Residue Swaps in a Nanobody Against an SCP Domain-Containing Protein

The surface covered by the binder is built mostly from loops of the target, an SCP domain-containing protein from rosids. It is a mixed surface, with exposed backbone, prolines, aromatic and aliphatic side chains, and several acidic residues. The binder is a nanobody, a single antibody domain that makes most of its contacts through three variable loops, CDR1 to CDR3. Residues are numbered sequentially along each chain as shown, not by an antibody scheme.

Target sequence: MHSWHASIAIFILLVSSSHAVITKRPNPYLSTANRFLAPQNAVRASLRIRPLVWDAKLERYAQWYANQRRSDCALKHSNGPYGENIFWGSGSDWTPAQAAVAWVSERKCYDYRSNSCAQGEECGHYTQVVWRNTRRIGCARVTCFGGRGVFMTCNYDPPGNYIGEKPY

Starting nanobody: QVQLQESGGGLVQAGGSLRLSCAASGSIDSINSMGWYRQAPGKQRELVAVIMGGRTKYADSVKGRFTISRDNAKNTVYLQMDSLRPEDTAVYYCNAGSMYGGLKNYWGQGTQVTVSS

Folding the sequences together gives this model.
Amino acid sequence: MHSWHASIAIFILLVSSSHAVITKRPNPYLSTANRFLAPQNAVRASLRIRPLVWDAKLERYAQWYANQRRSDCALKHSNGPYGENIFWGSGSDWTPAQAAVAWVSERKCYDYRSNSCAQGEECGHYTQVVWRNTRRIGCARVTCFGGRGVFMTCNYDPPGNYIGEKPY
Amino acid sequence: QVQLQESGGGLVQAGGSLRLSCAASGSIDSINSMGWYRQAPGKQRELVAVIMGGRTKYADSVKGRFTISRDNAKNTVYLQMDSLRPEDTAVYYCNAGSMYGGLKNYWGQGTQVTVSS
Repeated sequence: MHSWHASIAIFILLVSSSHAVITKRPNPYLSTANRFLAPQNAVRASLRIRPLVWDAKLERYAQWYANQRRSDCALKHSNGPYGENIFWGSGSDWTPAQAAVAWVSERKCYDYRSNSCAQGEECGHYTQVVWRNTRRIGCARVTCFGGRGVFMTCNYDPPGNYIGEKPY
Repeated sequence: QVQLQESGGGLVQAGGSLRLSCAASGSIDSINSMGWYRQAPGKQRELVAVIMGGRTKYADSVKGRFTISRDNAKNTVYLQMDSLRPEDTAVYYCNAGSMYGGLKNYWGQGTQVTVSS
């Protein structure tokens, strides 16, 4: 049984690099990064904002922090120097793309003109995704011990969501 | 709810220094950033400095003159303001909040800083 914030998002964007035409073999490292990136960079492209670039330092930070959550699977921020989106889902089947789509789907509740979120909703994951000045991203996914679910985190640099600033 | 207590404002001559303090209390577990904004007469409130996880951001107009720091044990943020200029005259507001989802943030009542020439 999957438990999530009740949003069911349609799904996967295939992202191919310009070089991927010559390879039919999946690259699991590129596929994992692309699964996190594709929904986020699709919405950035729709707003004409430069794509996020995968960063190994941020990936290592995300992996370190995700490992810390394996024992409790708590939906809890790392409080480090980066922007951060986190996700938890029950069961073992949650994918990077599903987490990214869930964060992007907050767009429907966000009002750009007033820079505000519909009452009772969350929009800060979306605003971080589309933060114009954010350049780099790194993410990780872990399956938690004891059947406690899947925890995922993405870290962003420079961080977004500065109070009083619009994301773009 | 979070309460913010500001102190340290006042009148100072140009070239002088002030140190602002802001202590946060209450439901502070979700606070990952603290900072200072200012509003001069007839102007919109603008960022002065913010600190999140040890990372700092400053307005260009104060870089090299102002230093933000945070004492996590006391949940207190400080703004050391050196080489003050008349254009630094404003009401300075403490802000505490989350730069994650939710975007909750809290404001102090403000403290006046007046820099005379």

In the starting complex, CDR2 of the nanobody reaches two parts of the target. Its Met52 lies against target Pro81, Tyr82 and Pro159, while its Arg55 forms a salt bridge with target Asp157. Nearby, Val50 and Lys57 rest on target Tyr162, and Lys57 also pairs with target Glu165. CDR3 supplies Met99, next to target Asn161 and Tyr162, Tyr100, next to target His77 and Glu84, and Asn105, next to target Ile163. Framework residue Tyr37 hydrogen-bonds to the backbone of Ile163.

Structures and binding changes alike are computed here; none has been measured. Each mutant is compared with the template, the best-ranked design up to that point.

1. The first mutant carries one swap in CDR2, arginine 55 to tryptophan. It is a much poorer predicted binder, and the template is kept. In the template, Arg55 forms a salt bridge with target Asp157 and lies against Pro159. The model gives no reliable placement for the mutant, so its new contacts cannot be read. A likely reason for the loss is charge: tryptophan could still meet a proline, but it cannot pair with an aspartate.

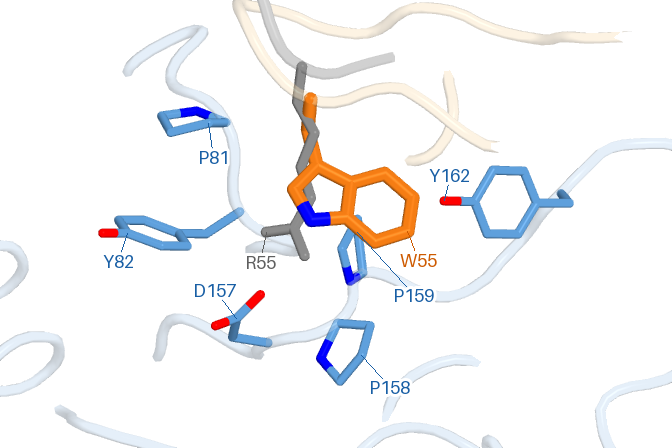
Arginine 55 to tryptophan, with the old side chain in gray, the new one in orange and target residues, among them Asp157 and Pro159, in blue. Dashes in these pictures mark polar contacts in a single prediction; the text counts only contacts that most of the models share.

2. Three swaps are made together: arginine 55 to threonine in CDR2, and tyrosine 100 to leucine and glycine 101 to leucine in CDR3. The mutant ranks far worse, and the template stands. Arg55 loses its charge, and Tyr100 loses the hydroxyl and ring that serve it beside target His77, Asn79 and Glu84. Gly101 makes only slight contact with target Glu122 and Gly124. The loss of polar groups may contribute, but no dependable pose is available and the three effects cannot be separated.

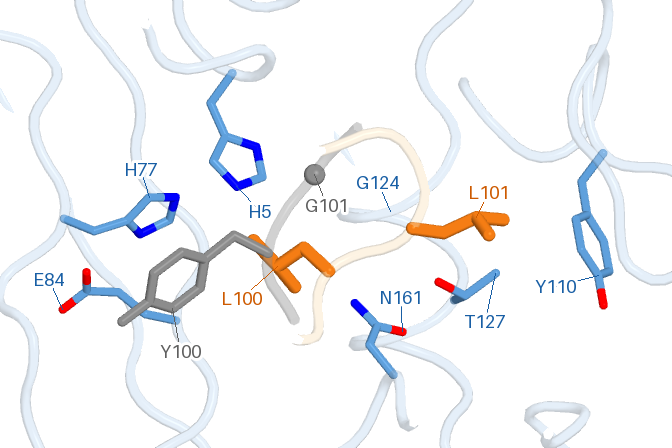
Tyrosine 100 to leucine and glycine 101 to leucine, with target residues including His77, Glu84 and Gly124.

3. Here tyrosine 100, in CDR3, is changed to isoleucine. This swap is predicted to impair binding, so it is not carried forward. The template's Tyr100 touches target His77 and Glu84, and its side chain hydrogen-bonds to the backbone of Asn79. Ile100 instead lies against target Asn161, and the whole binder shifts on the surface. Tyr37 gains contact with target Ile163, which does not make up for the change. Isoleucine has neither a hydroxyl nor an aromatic ring, which probably explains why it cannot replace tyrosine here.

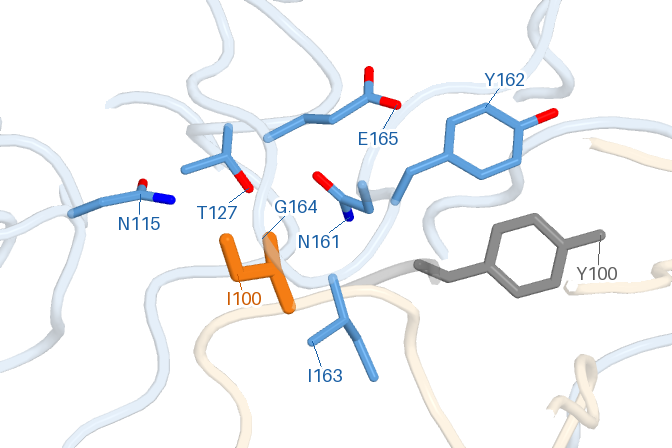
Tyrosine 100 to isoleucine, with the old binder laid onto the new pose and target residues including Asn161, Tyr162 and Ile163.

4. Lysine 57, in CDR2, becomes leucine. The mutant is a poorer predicted binder, and the template is unchanged. Lys57 lies on target Tyr162 and forms a salt bridge with target Glu165; Leu57 keeps the first contact and loses the second. Other contacts rearrange too: Ser33 and Asn95 now meet target Ile163, while Met52 moves from Pro81 and Tyr82 to Tyr162. The lost charge pair is the plainest candidate for the poorer rank.

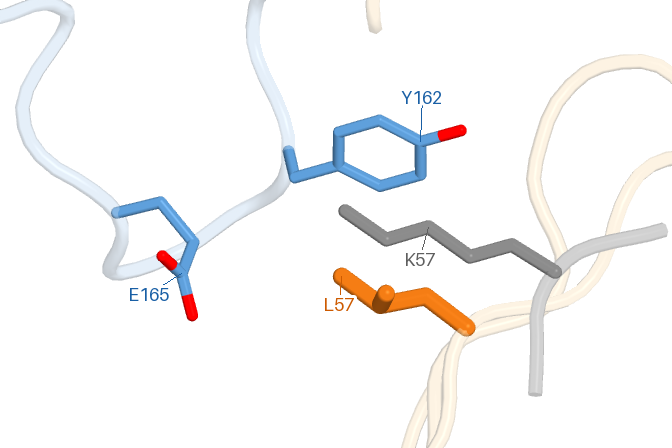
Lysine 57 to leucine, with target residues Tyr162 and Glu165.

5. This mutant combines valine 50 to leucine and methionine 52 to phenylalanine, both in CDR2, with methionine 99 to glutamate in CDR3. Together the swaps are predicted to be strongly deleterious, and the template remains in place. All three original residues make nonpolar contacts: Val50 with target Tyr162, Met52 with Pro81, Tyr82 and Pro159, and Met99 with Asn161 and Tyr162. The new pose is not reliable. Placing a charged glutamate where methionine meets a tyrosine looks the least suitable change, though nothing isolates it from the other two.

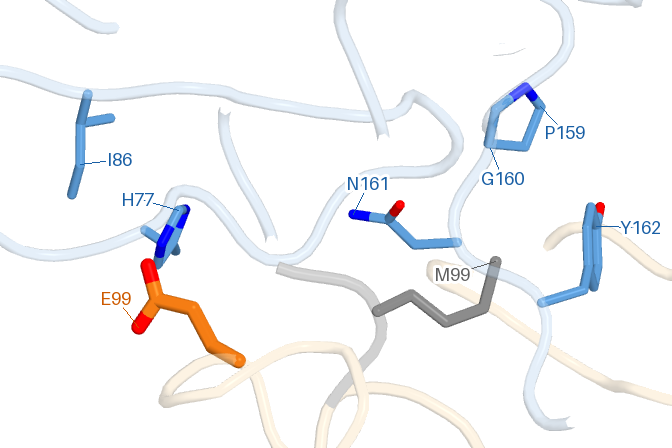
Methionine 99 to glutamate, with the mutant laid onto the earlier design's pose and target residues including Asn161 and Tyr162.

6. Glycine 53, in CDR2, is changed to aspartate. The mutant ranks far worse, and the template is retained. Gly53 sits close to target Asn79, Gly80 and Pro81 but makes only light contact with them. Aspartate adds both a side chain and a negative charge at this close approach, and one or both may be poorly accommodated. Without a trustworthy pose, the contacts cannot settle which.

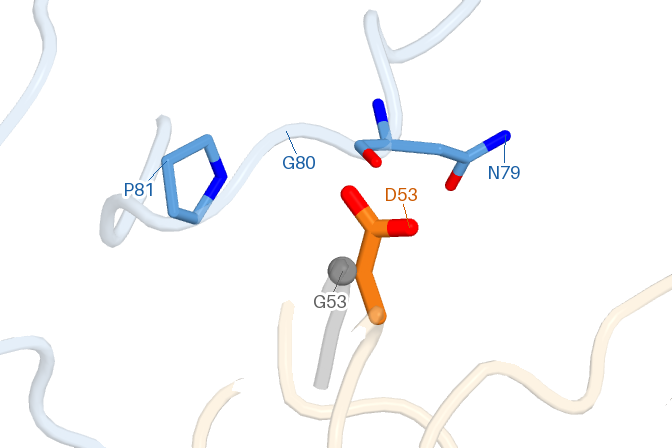
Glycine 53 to aspartate, with target residues Asn79, Gly80 and Pro81.

7. Glycine 102, in CDR3, becomes serine. The swap is predicted to be neutral, and the template is not replaced. Gly102 lies at the edge of the interface, just touching target Gly124; Ser102 just touches Glu122 instead. Met52 exchanges Pro81 and Tyr82 for Asn161 and Tyr162, and Met99 loses Tyr162. A small polar side chain with so little contact would be expected to matter little.

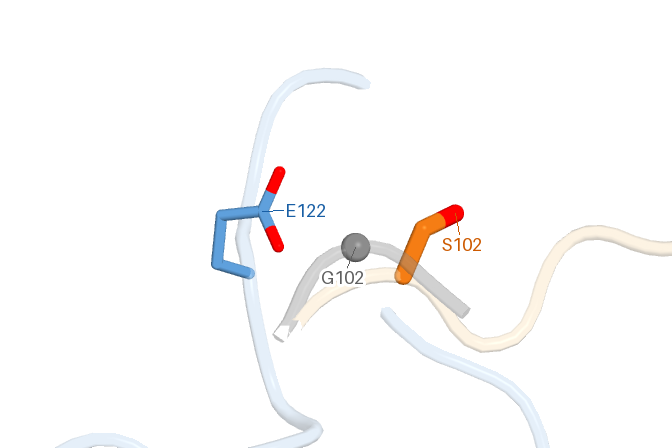
Glycine 102 to serine, with target residue Glu122.

8. Serine 98, at the start of the CDR3 contacts, is changed to phenylalanine. The result is a poorer predicted binder, and the template stays as it was. Ser98 makes only marginal contact with target Ile163. Phenylalanine is nonpolar and could in principle suit an isoleucine, so its much greater size may be the difficulty. The model is too uncertain about the new complex to confirm this.

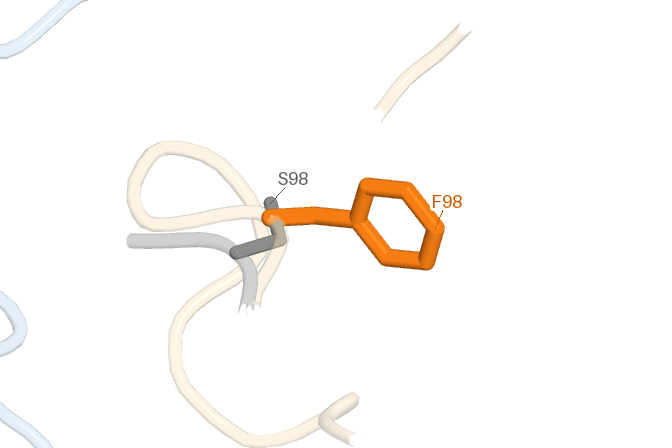
Serine 98 to phenylalanine, with no target residue close enough to be drawn.

9. Three swaps again come together: arginine 55 to lysine, tyrosine 100 to proline and glycine 101 to glutamate. The mutant is predicted to bind far more weakly, and none of the swaps is kept. Lys55 retains the positive charge that faces target Asp157, but Pro100 has neither the ring nor the hydroxyl that Tyr100 offers to His77, Glu84 and Asn79. Glu101 places a negative charge near target Glu122. The loss of tyrosine is a plausible contributor, but the pose is unreliable and the shares cannot be assigned.

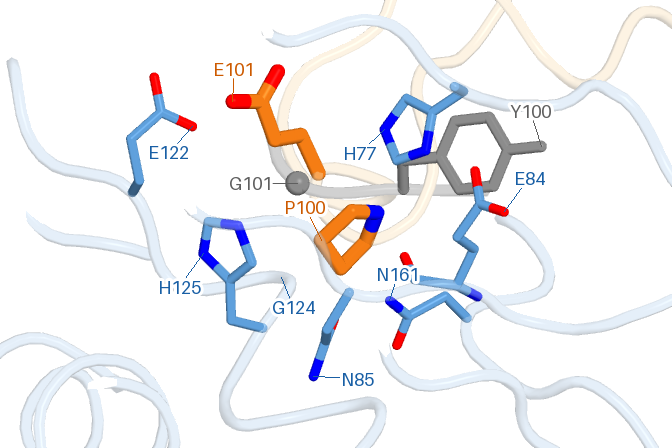
Tyrosine 100 to proline and glycine 101 to glutamate, with target residues including His77, Glu84 and Glu122.

10. Glycine 101 to glutamate is now tested alone. It ranks better, and the mutant becomes the template. Gly101 made slight contact with target Glu122 and Gly124, whereas Glu101 brings a negative charge close to the like-charged Glu122. Elsewhere, Leu103 gains contact with target Tyr110 and Asn115, and Met52 moves from Pro81 and Tyr82 to Tyr162, while Met99 loses Tyr162. The like charges would be expected to count against the swap, so the contacts do not clearly explain the improvement.

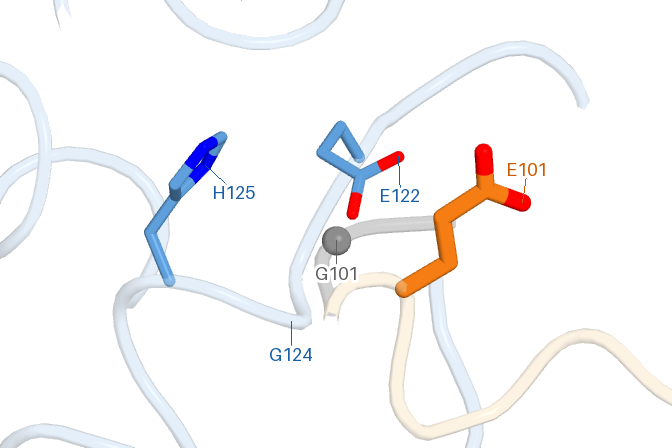
Glycine 101 to glutamate, with target residues Glu122, Gly124 and His125.

11. Asparagine 105, late in CDR3, is changed to tyrosine. This is a better predicted binder, and the template now carries Tyr105 as well as Glu101. Asn105 lay against target Ile163. Tyr105 keeps that contact, and its side chain adds a hydrogen bond to the backbone of Gly164. Tyrosine is larger and combines a ring with a hydroxyl, which probably lets it serve both neighbours.

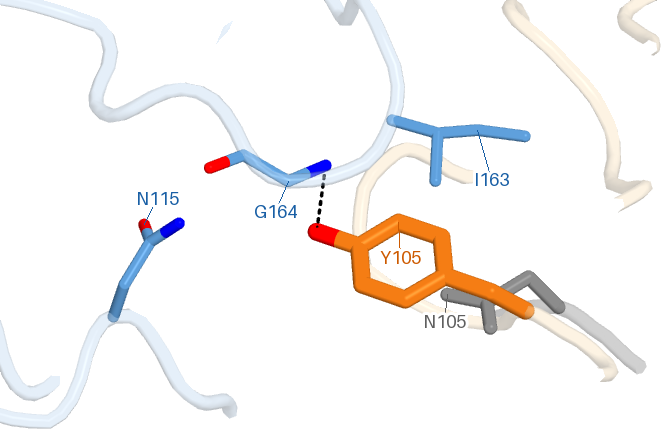
Asparagine 105 to tyrosine, with target residues Asn115, Ile163 and Gly164.

12. Glycine 53 is changed again, this time to asparagine. On its own the swap is predicted to be deleterious, and the template is kept. Gly53 only grazes target Gly80 and Pro81, while the side chain of Asn53 hydrogen-bonds to the backbone of Gly80. Tyr37 also gains contact with Ile163, but Met99 loses Pro159. The visible gains do not explain the poorer rank; a cost of adding a side chain at this tight spot is possible but not shown.

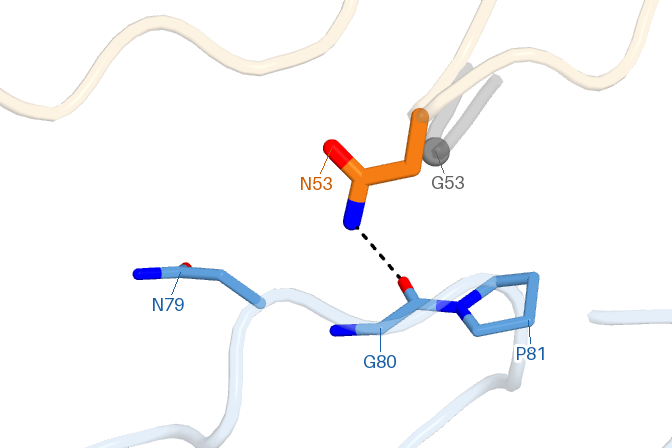
Glycine 53 to asparagine, with target residues Asn79, Gly80 and Pro81.

13. Glycine 53 to asparagine returns with glycine 102 to glutamate and tyrosine 105 to asparagine. The combination ranks worse, and the template does not change. Asn53 touches target Asn79 and hydrogen-bonds to the backbone of Gly80, and Glu102 sits near the like-charged Glu122. Asn105 still meets Ile163 but loses the hydrogen bond to Gly164, and Tyr100 loses its bond to Asn79. Fewer polar contacts may contribute, despite new ones from Arg55 to Pro81 and from Met99 to Asn161 and Tyr162. No single swap can be blamed.

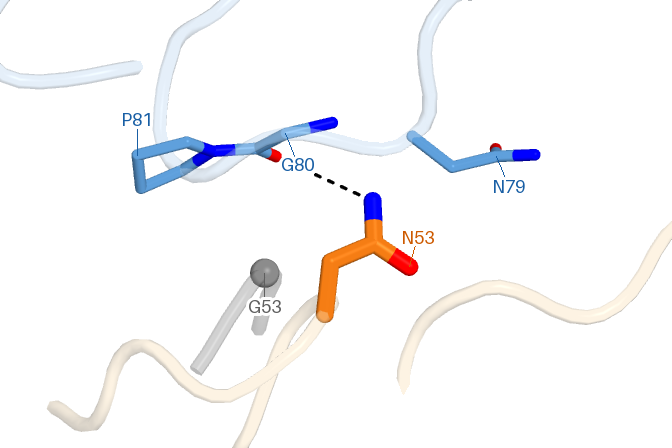
Glycine 53 to asparagine within the triple mutant, with target residues Asn79, Gly80 and Pro81.

14. Glycine 53 to asparagine and glycine 102 to glutamate now appear with asparagine 95 to serine, and Tyr105 is left in place. This mutant is predicted to improve binding and becomes the template. Asn53 again touches Asn79 and bonds to the backbone of Gly80, Ser95 keeps the contact of Asn95 with Ile163, and Glu102 is again near Glu122. Met52 and Arg55 gain Pro81, and Met99 gains Asn161, while Leu103 loses Asn115 and Ser116. The added contacts around Pro81 may help, but the credit belongs to the set and not to any one swap.

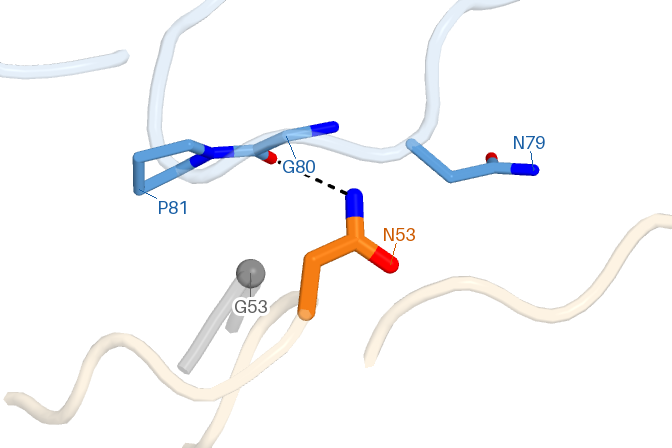
Glycine 53 to asparagine within this triple mutant, with target residues Asn79, Gly80 and Pro81.

15. Tyrosine 100 is changed to tryptophan. The swap is predicted to impair binding severely, and the template is retained. Trp100 keeps the contact with target His77 and the hydrogen bond from its own backbone to Asn161. It loses the contact with Glu84 and the side-chain hydrogen bond to Asn79. An aromatic ring alone therefore seems insufficient; tryptophan is bulkier and lacks tyrosine's hydroxyl.

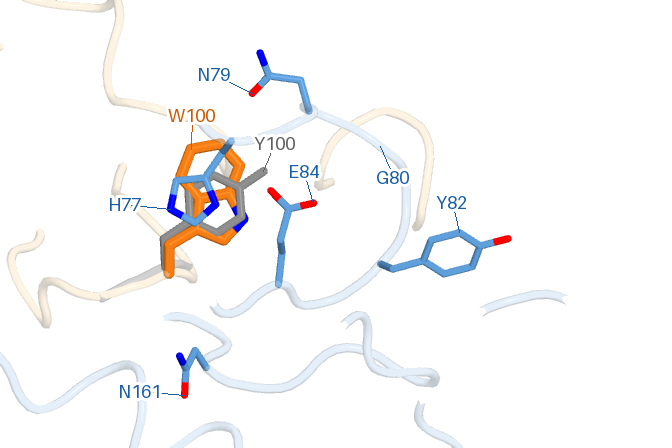
Tyrosine 100 to tryptophan, with target residues including His77, Asn79 and Glu84.

16. Serine 33, in CDR1, becomes methionine. The mutant ranks worse, and the template is left unaltered. Ser33 makes slight contact with target Ile163, while Met33 lies against both Tyr162 and Ile163. That local gain comes with a loss, as Met99 no longer touches Asn161 or Tyr162. The larger nonpolar side chain may disturb a surface already served by Met99.

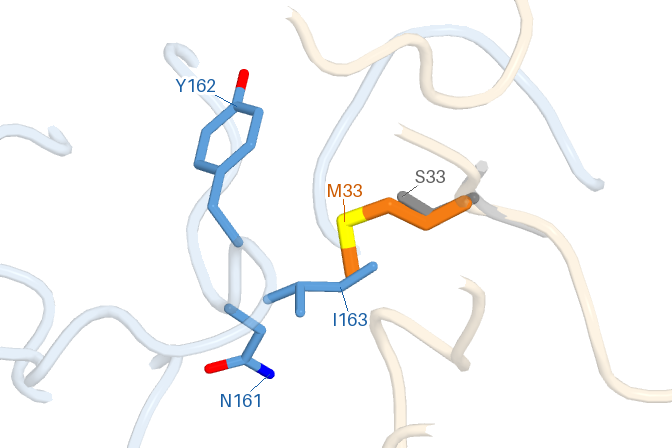
Serine 33 to methionine, with target residues Asn161, Tyr162 and Ile163.

The best-ranked design is therefore the template from mutant 14, which differs from the start by Asn53, Ser95, Glu101, Glu102 and Tyr105. It is a far better predicted binder than the starting nanobody.

Final nanobody: QVQLQESGGGLVQAGGSLRLSCAASGSIDSINSMGWYRQAPGKQRELVAVIMNGRTKYADSVKGRFTISRDNAKNTVYLQMDSLRPEDTAVYYCSAGSMYEELKYYWGQGTQVTVSS

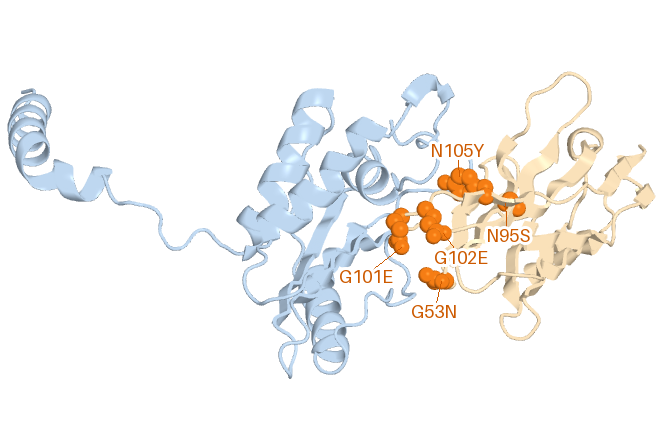
The whole final complex, with the target in pale blue, the binder in pale orange and the side chains that differ from the start as orange spheres.

What the predictions favor on this target is a binder that matches charge with charge and reserves its nonpolar side chains for the prolines, Tyr162 and Ile163. Position 55 appears to need a positive charge facing Asp157, with arginine the only residue supported; lysine was tried only alongside other swaps. Position 57 favors lysine, which joins Tyr162 to Glu165. Position 100 favors tyrosine, since isoleucine and tryptophan each rank worse alone, and leucine and proline appear only in poor combinations. Position 105 also favors tyrosine, which reaches both Ile163 and the backbone of Gly164.

Positions 50, 52 and 99 carry nonpolar contacts that seem worth keeping, although their replacements were tested only together. At position 101, glutamate is favored. In the final model it hydrogen-bonds to His77 and touches His125, which may offset its closeness to Glu122. Position 102 tolerates serine, and the value of glutamate there remains unsettled. At position 53, aspartate is best avoided, and asparagine is supported only within the set that includes Ser95 and Glu102. Serine 95 has likewise not been tested alone. Finally, large nonpolar side chains at positions 33 and 98 are disfavored, even though Ile163 lies nearby: extra contact at one point does not guarantee a better predicted binder.